Substitutions in a nanobody against an L7Ae-like ribosomal protein

The target is a 50S ribosomal protein L7Ae-like protein from Eubacteriales, or possibly one domain of it.

Target sequence: MTDELVSLIKSSDKVVGTKQVIKAIMDGTLRCVIVSDDADGYMVDKVEKAAKSANVKVYHTASMVELGKVCGIEVAALTAGIKK

Starting nanobody: EVQLVESGGGLVQAGGSLGLSCSASGLTFSSYSMGWYRQAPGKQREFVARIYPDGSTYYADTVKGRFTISRDNAKNTVYLQMNSLKPEDTAVYYCSSRRPGPPRYWGQGTLVTVSS

Structure prediction before any mutation:
């Protein structure tokens, strides 16, 4: 995960969790989403497909544990969305 | 045990084409999305393409229109057709599966070198 993306995540309002991210994609409130490539594929695949359909930029990170830490939560994050 | 084996890498000139394949064993292949990633020397591994169980696809912006991912569920194989290759496509290419459970499964990689 690049330093630029880390800074964006830490400085922005964010949505964490695949159901919440999908809802926010459909509501049009996100500037981008982040998906963890080591996460369970079913729910993460749903986020990726929803973001593609809505033309929302998707960033990929290698580690859901790292994404959780950067988002400031005590657990792994499969996906996150950055609010506009 | 899940095993992913990439093949088809080699040296190709800029503007050329190359097809990669990845054989999967030890998983219910048709149930999982499959993907290609690449890692150039000194750089982080980056996403290239994904194909979902329903056959739909998703590509990184850097490869859209030049690369095509496909799958053959009968052969437990995922493919990456690479056209209009550029020197910046030079990397070790890895296939991956998004099956549940740690660790995430990666192949050994296949080297693609694009020369001008």
């Amino acid at each position: 995960m690049t330093d630029e993306l880390v800074s964006l995540i830490k400085s922005s309002d964010k949505v964490v969790g695949t159901k919440q991210v999908i809802k926010a994609i459909m509501d049009g409130t996100l500037r981008c989403v982040i998906v963890s490539d080591d996460a369970d594929g079913y729910m993460v695949d749903k986020v990726e497909k929803a973001a593609k359909s809505a033309n929302v930029k998707v960033y990929h990170t290698a580690s859901m544990v790292e994404l959780g830490k950067v988002c400031g939560i005590e657990v792994a994050a499969l996906t996150a969305g950055i609010k506009k | 045990e899940v095993q992913l084996v990439e093949s088809g890498g080699g040296l190709v000139q800029a503007g050329g084409s190359l097809g990669l394949s990845c054989s999967a064993s030890g998983l219910t292949f048709s149930s999982y999305s499959m993907g290609w990633y690449r890692q150039a020397p000194g750089k982080q591994r980056e996403f290239v393409a994904r194909i979902y169980p329903d056959g739909s696809t998703y590509y990184a912006d850097t490869v859209k229109g030049r690369f095509t991912i496909s799958r053959d569920n009968a052969k437990n194989t995922v493919y990456l057709q690479m056209n209009s290759l550029k020197p910046e496509d030079t990397a070790v290419y890895y296939c991956s599966s998004r099956r549940p459970g740690p660790p995430r499964y990666w192949g050994q990689g296949t080297l693609v070198t694009v020369s001008s």

The target's site includes an acidic loop (Asp37 to Asp40), a helix running from Gly41 past Asp45 and Glu48 to Lys49 and Lys52, and a strand carrying Val58 and His60. Both chains are numbered sequentially, without antibody numbering. All structures and outcomes here are a structural model's predictions, plausible but never checked by measurement. Each trial alters the best design so far, called the reference, and is compared with it.

What does D54E do in CDR2? Predicted binding is weaker, so the reference stays. The nanobody's Asp54 forms a salt bridge with target Lys49, and the variant cannot be placed reliably. Glutamate keeps the charge but is longer, which suggests that reach matters here.

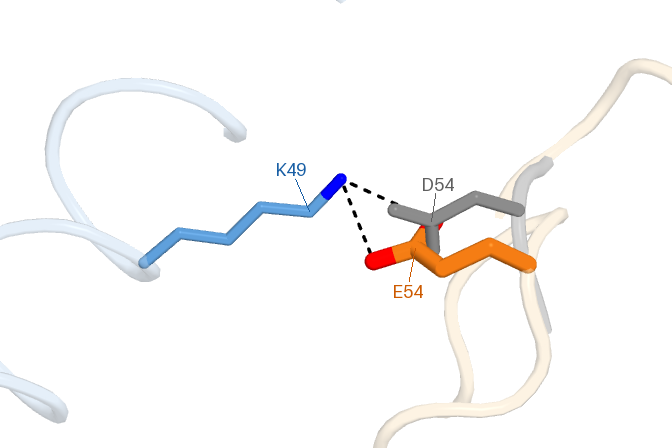
D54E near target Lys49, with the old side chain gray, the new one orange and target residues blue. In every panel, a dashed line is a polar contact in that particular model; a bond that most other predictions lack is treated as absent in the text.

How does T57S/Y58I/R98N/P100S compare? It is a poorer predicted binder, with an uncertain pose, and is dropped. In the reference, CDR3's Arg98 pairs with target Asp37, Asp45 and Glu48, and CDR2's Tyr58 rests on target Lys52 and Val58. Losing that charge or that ring could matter more than changing the peripheral Thr57 and Pro100.

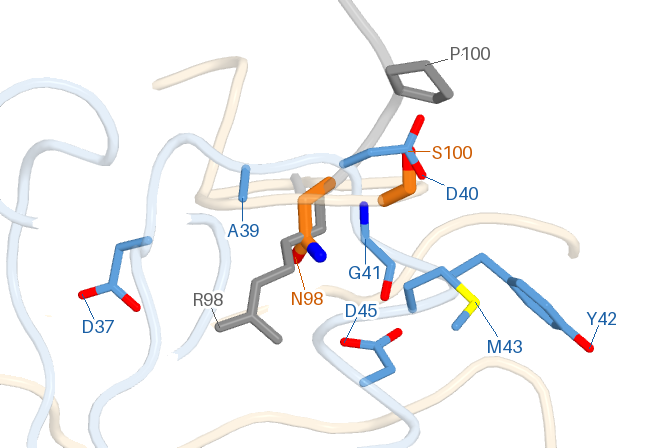
R98N and P100S, overlaid on the reference pose, near target Asp37, Asp40, Gly41 and Asp45.

And P100R on its own? This design is predicted to bind more tightly and becomes the reference. Proline only grazes target Asp40, whereas the long arginine side chain lies against target Tyr42. The nanobody's Gly101 gains a backbone hydrogen bond to Asp40, and its Gln44 and Tyr58 reach target Met1 and Glu48, respectively. These gains apparently outweigh Arg98's lost salt bridge to Asp37.

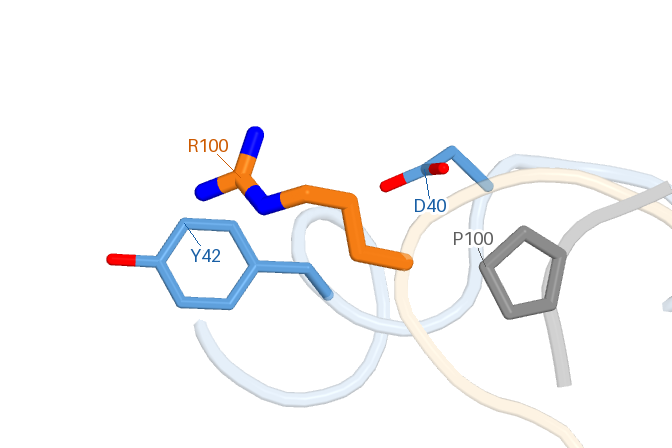
P100R near target Asp40 and Tyr42, with the old binder overlaid on the new pose.

What follows from D54E/S56R/T57I/R104K? Predicted binding is much weaker, and the set is discarded. No dependable pose emerges. It repeats the glutamate at 54, puts a positive charge near target Lys49, and replaces Arg104, which hydrogen-bonds to the backbone of target Asp37. Their separate effects are unknown.

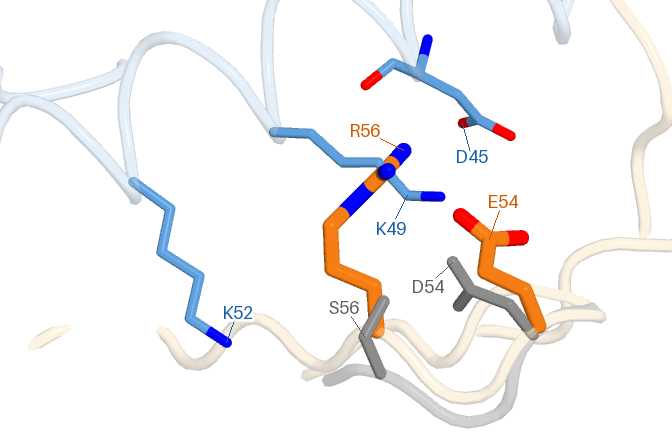
S56R and D54E, overlaid on the reference pose, near target Asp45, Lys49 and Lys52.

How does S33N/G101S/R104T fare? The predicted effect is strongly negative, leaving the reference unchanged. CDR1's Ser33 hydrogen-bonds to target Asp45, while Gly101 and Arg104 meet the acidic loop. Larger residues at 33 and 101 might crowd these contacts, but the variant's position is too uncertain to tell.

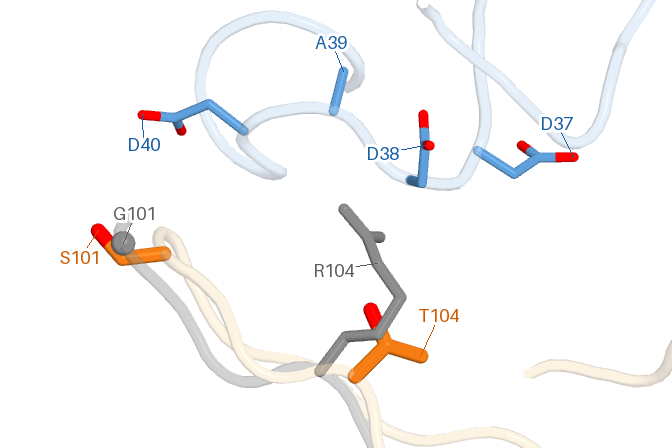
R104T and G101S beside target Asp37 to Asp40.

What about R50N/S56T/R98F/R99K? It is predicted to bind far more weakly and is set aside, with no settled pose. The nanobody's Arg50 pairs with target Glu48, and Arg98 with both Asp45 and Glu48. Neutral replacements cannot form those salt bridges, a plausible but unisolated cause.

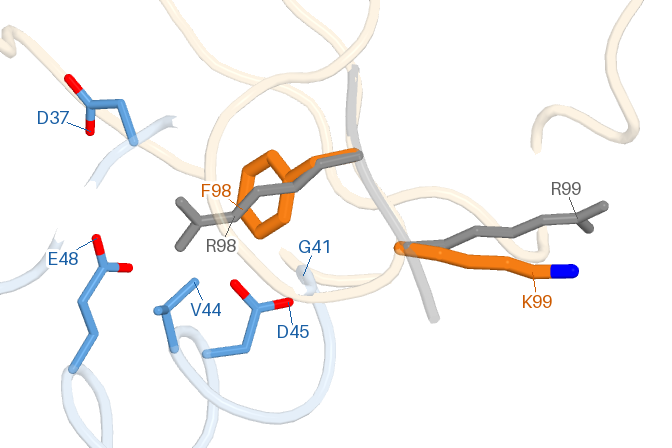
R98F and R99K, overlaid on the reference pose, near target Gly41, Val44, Asp45 and Glu48.

What happens with G101D in CDR3? Predicted binding weakens, so glycine stays. The backbone hydrogen bond to target Asp40 survives, but the new carboxylate sits close to Asp40's own, and repulsion is the likely cost. The nanobody's Tyr58 also loses touch with target Glu48.

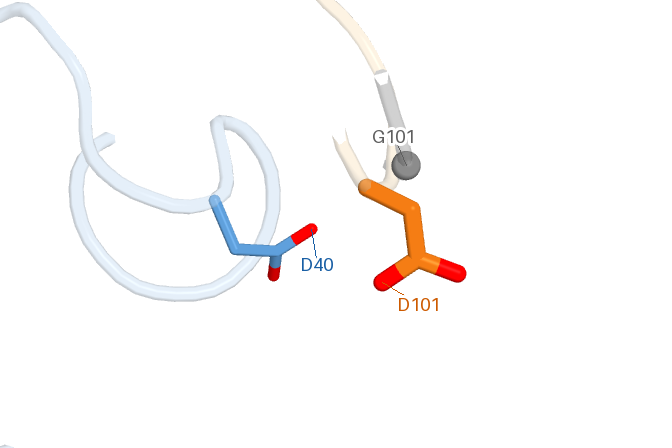
G101D beside target Asp40.

Where does Y52E/T57N/R100K/G101D land? It is a far poorer predicted binder and is not kept. CDR2's Tyr52 lies on target Asp45 and Lys49 and hydrogen-bonds to Glu48. Glutamate would swap that ring for a negative charge among acids, adding to the suspected repulsion at 101, though no trustworthy pose confirms this.

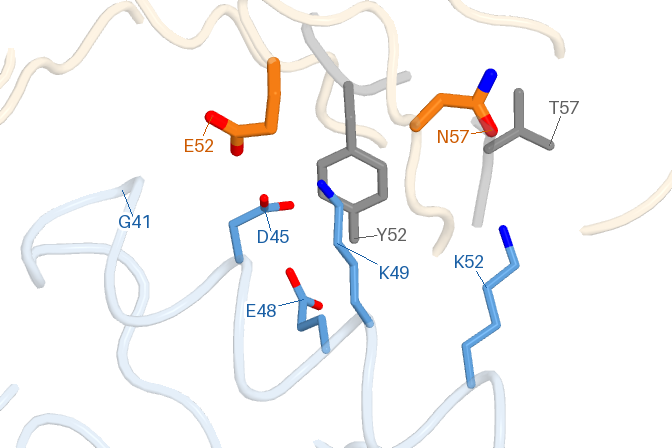
Y52E and T57N near target Asp45, Glu48, Lys49 and Lys52.

What is the effect of R99A in CDR3? Predicted binding is much weaker, and the reference stands. Arg99 meets target Gly41 through a hydrogen bond between backbones, which alanine could also make, yet the variant has no clear placement. The contacts do not explain this result.

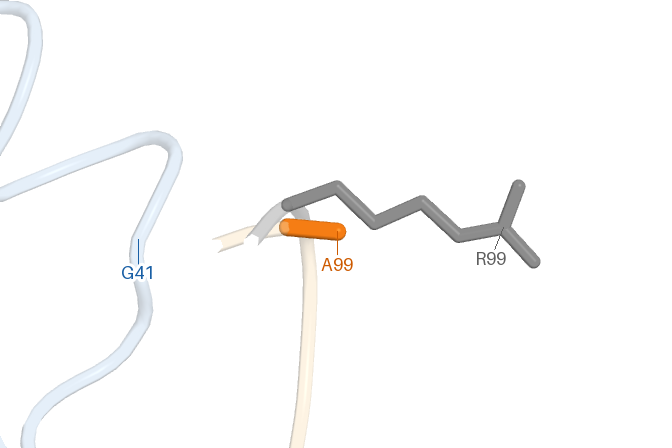
R99A near target Gly41.

How does Y58D affect the design? It is predicted to bind much more weakly and is dropped. The tyrosine ring covers target Glu48, Lys52 and Val58, and with aspartate the pose becomes unreliable. A short, charged side chain probably suits this partly nonpolar patch poorly, especially beside Glu48.

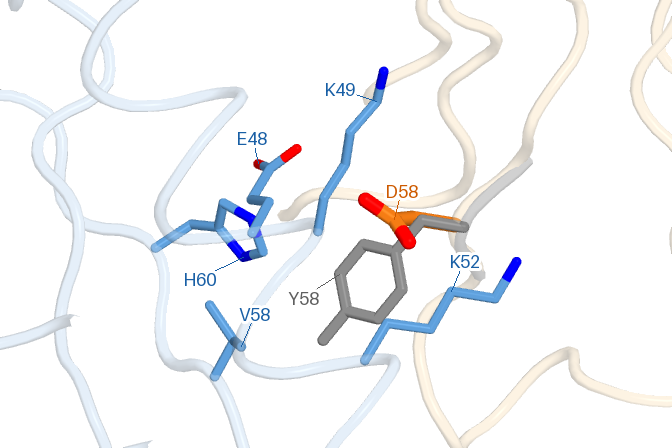
Y58D, overlaid on the reference pose, near target Glu48, Lys52 and Val58.

What does R104Q bring to CDR3? The predicted effect is positive, and it is carried forward. Arginine rests on target Asp37 and hydrogen-bonds to its backbone, while glutamine only brushes Asp37 and Asp38. The contacts do not account for the gain, but a positive charge seems unnecessary here.

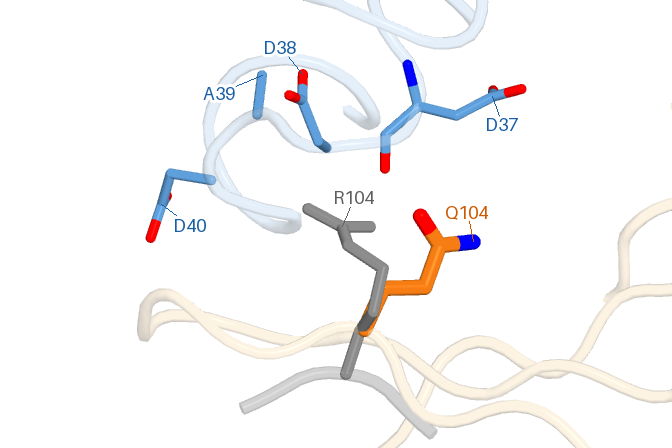
R104Q beside target Asp37 to Asp40.

How does Y58V/G101Y/Q104R perform? Predicted binding is far weaker, so none of it is kept. The set shrinks the ring lying on target Lys52 and Val58, adds bulk beside target Asp40 and undoes the glutamine at 104. Each could contribute, and the pose is unresolved.

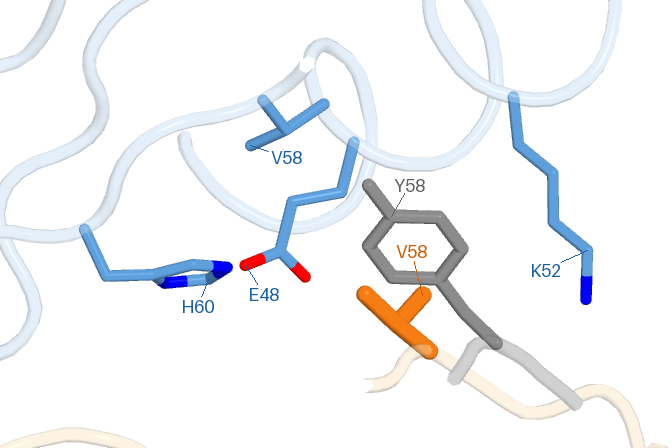
Y58V near target Glu48, Lys52, Val58 and His60.

What comes of T57D/Y58F/R99N? This is a better predicted binder and the new reference. The nanobody's Asp57 keeps the backbone hydrogen bond to target Lys52 and adds a salt bridge to it. Phe58 still covers target Lys52 and Val58, though no longer Glu48, and Asn99 preserves the backbone bond to target Gly41. The added charge pair may help, but no substitution is tested alone.

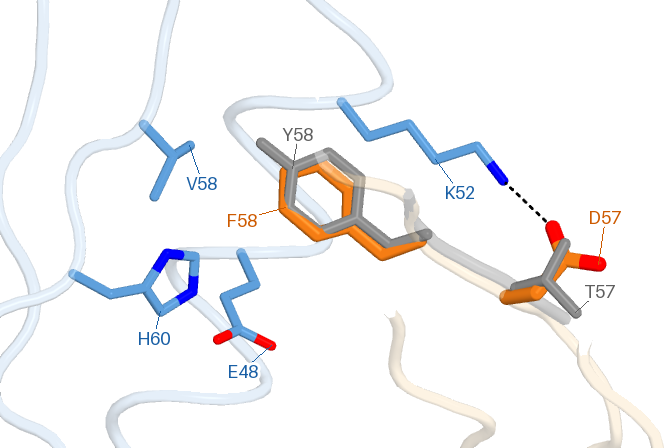
Y58F and T57D near target Glu48, Lys52 and Val58.

And S56D/D57T/P102V/P103S? Predicted binding is stronger, and the set is adopted. The salt bridge to target Lys52 moves to Asp56, where serine only skimmed target Lys49, and the restored Thr57 keeps its backbone bond. Neither CDR3 proline makes steady contact, but Val102 bonds backbone to backbone with target Gly41, and Ser103 rests on target Asp38. Unlike proline, valine has a backbone NH to offer, which may contribute to the combined gain.

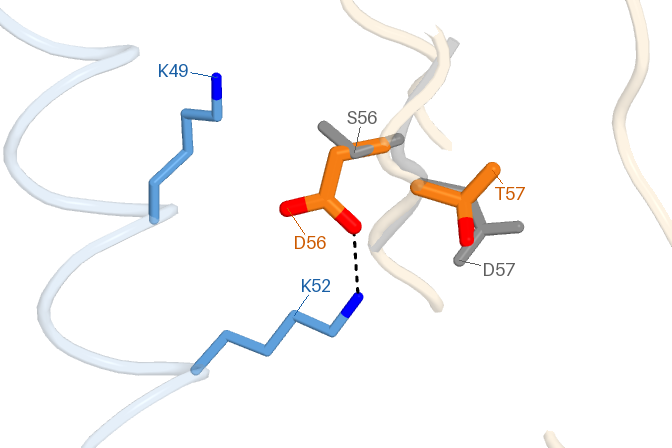
D57T and S56D near target Lys49 and Lys52.

What does Y52M/F58A/N99Y do? It is predicted to bind far more weakly and is discarded. Both CDR2 rings that lie along the target helix are removed, and a bulky one arrives near target Gly41. Lost packing is a reasonable guess, as no convincing complex is modelled.

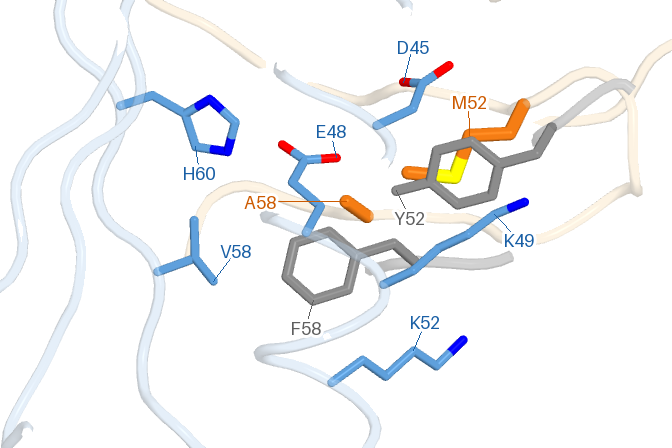
Y52M and F58A near target Asp45, Glu48, Lys49, Lys52 and Val58.

How does S33T/D56T/F58Y/R98S turn out? The predicted effect is strongly negative, so the reference holds. The pose is doubtful. Tyrosine at 58 serves in earlier references, so likelier causes are the removal of Arg98's salt bridges to target Asp45 and Glu48 and of Asp56's to Lys52.

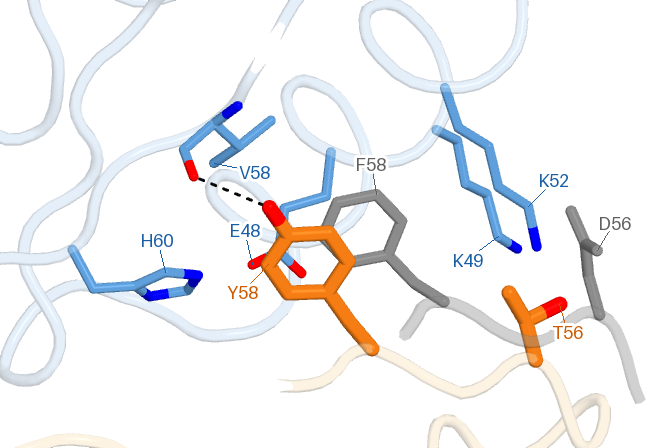
F58Y and D56T near target Glu48, Lys49, Lys52 and Val58.

What is the result of Y52E/D54S/R98N? It is a much poorer predicted binder and is dropped. The set takes away the ring and the acid that meet target Lys49, along with the arginine serving target Asp45 and Glu48. Together these losses may explain why no firm pose appears.

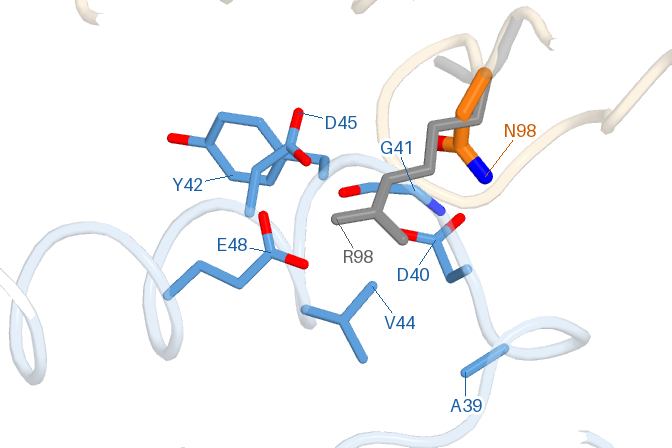
R98N, overlaid on the reference pose, near target Gly41, Val44, Asp45 and Glu48.

How does Y52H/F58V/S103L measure up? Predicted binding is much weaker, and the reference is retained. Smaller residues at 52 and 58 may cover the target helix less well, and leucine puts a greasy side chain by target Asp38. Without a reliable pose, these remain inferences.

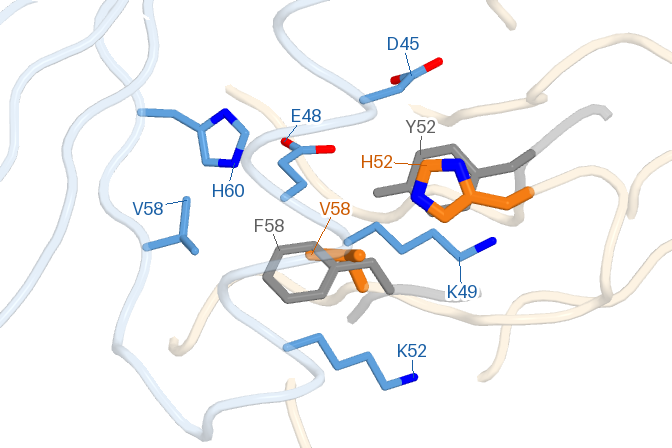
Y52H and F58V near target Asp45, Glu48, Lys49, Lys52 and Val58.

The best design overall carries S56D/Y58F/R99N/P100R/P102V/P103S/R104Q. It is predicted to bind far more tightly than the start, with a confidently modelled interface in which Gln104 now hydrogen-bonds to the backbone of target Asp37.

Final nanobody: EVQLVESGGGLVQAGGSLGLSCSASGLTFSSYSMGWYRQAPGKQREFVARIYPDGDTFYADTVKGRFTISRDNAKNTVYLQMNSLKPEDTAVYYCSSRNRGVSQYWGQGTLVTVSS

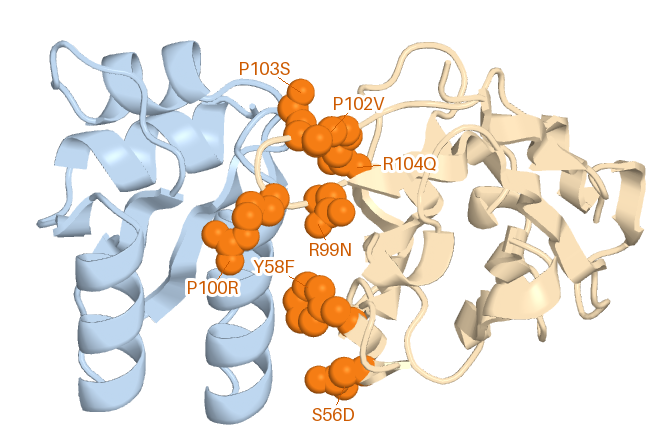
The whole final complex, target pale blue and binder pale orange, with side chains that differ from the start as orange spheres.

The predictions favor a binder that matches the target helix's charges: arginines at 50 and 98 and a serine at 33 for its Asp45 and Glu48, and aspartates at 54 and 56 for its Lys49 and Lys52. They also favor aromatic rings, Tyr52 along the helix and phenylalanine or tyrosine at 58 over target Val58. Framework Tyr37, Phe47 and Asp61, never varied, meet target Asp37, His60 and Lys57, respectively.

In CDR3, the favored pattern is Arg100 against target Tyr42, Gln104 by Asp37, and a backbone free to hydrogen-bond with Asp40 and Gly41. Single substitutions argue against glutamate at 54, aspartate at 58 or 101, and alanine at 99. Replacing Arg50, Tyr52 or Arg98 also looks best avoided, though that evidence comes only from combined substitutions.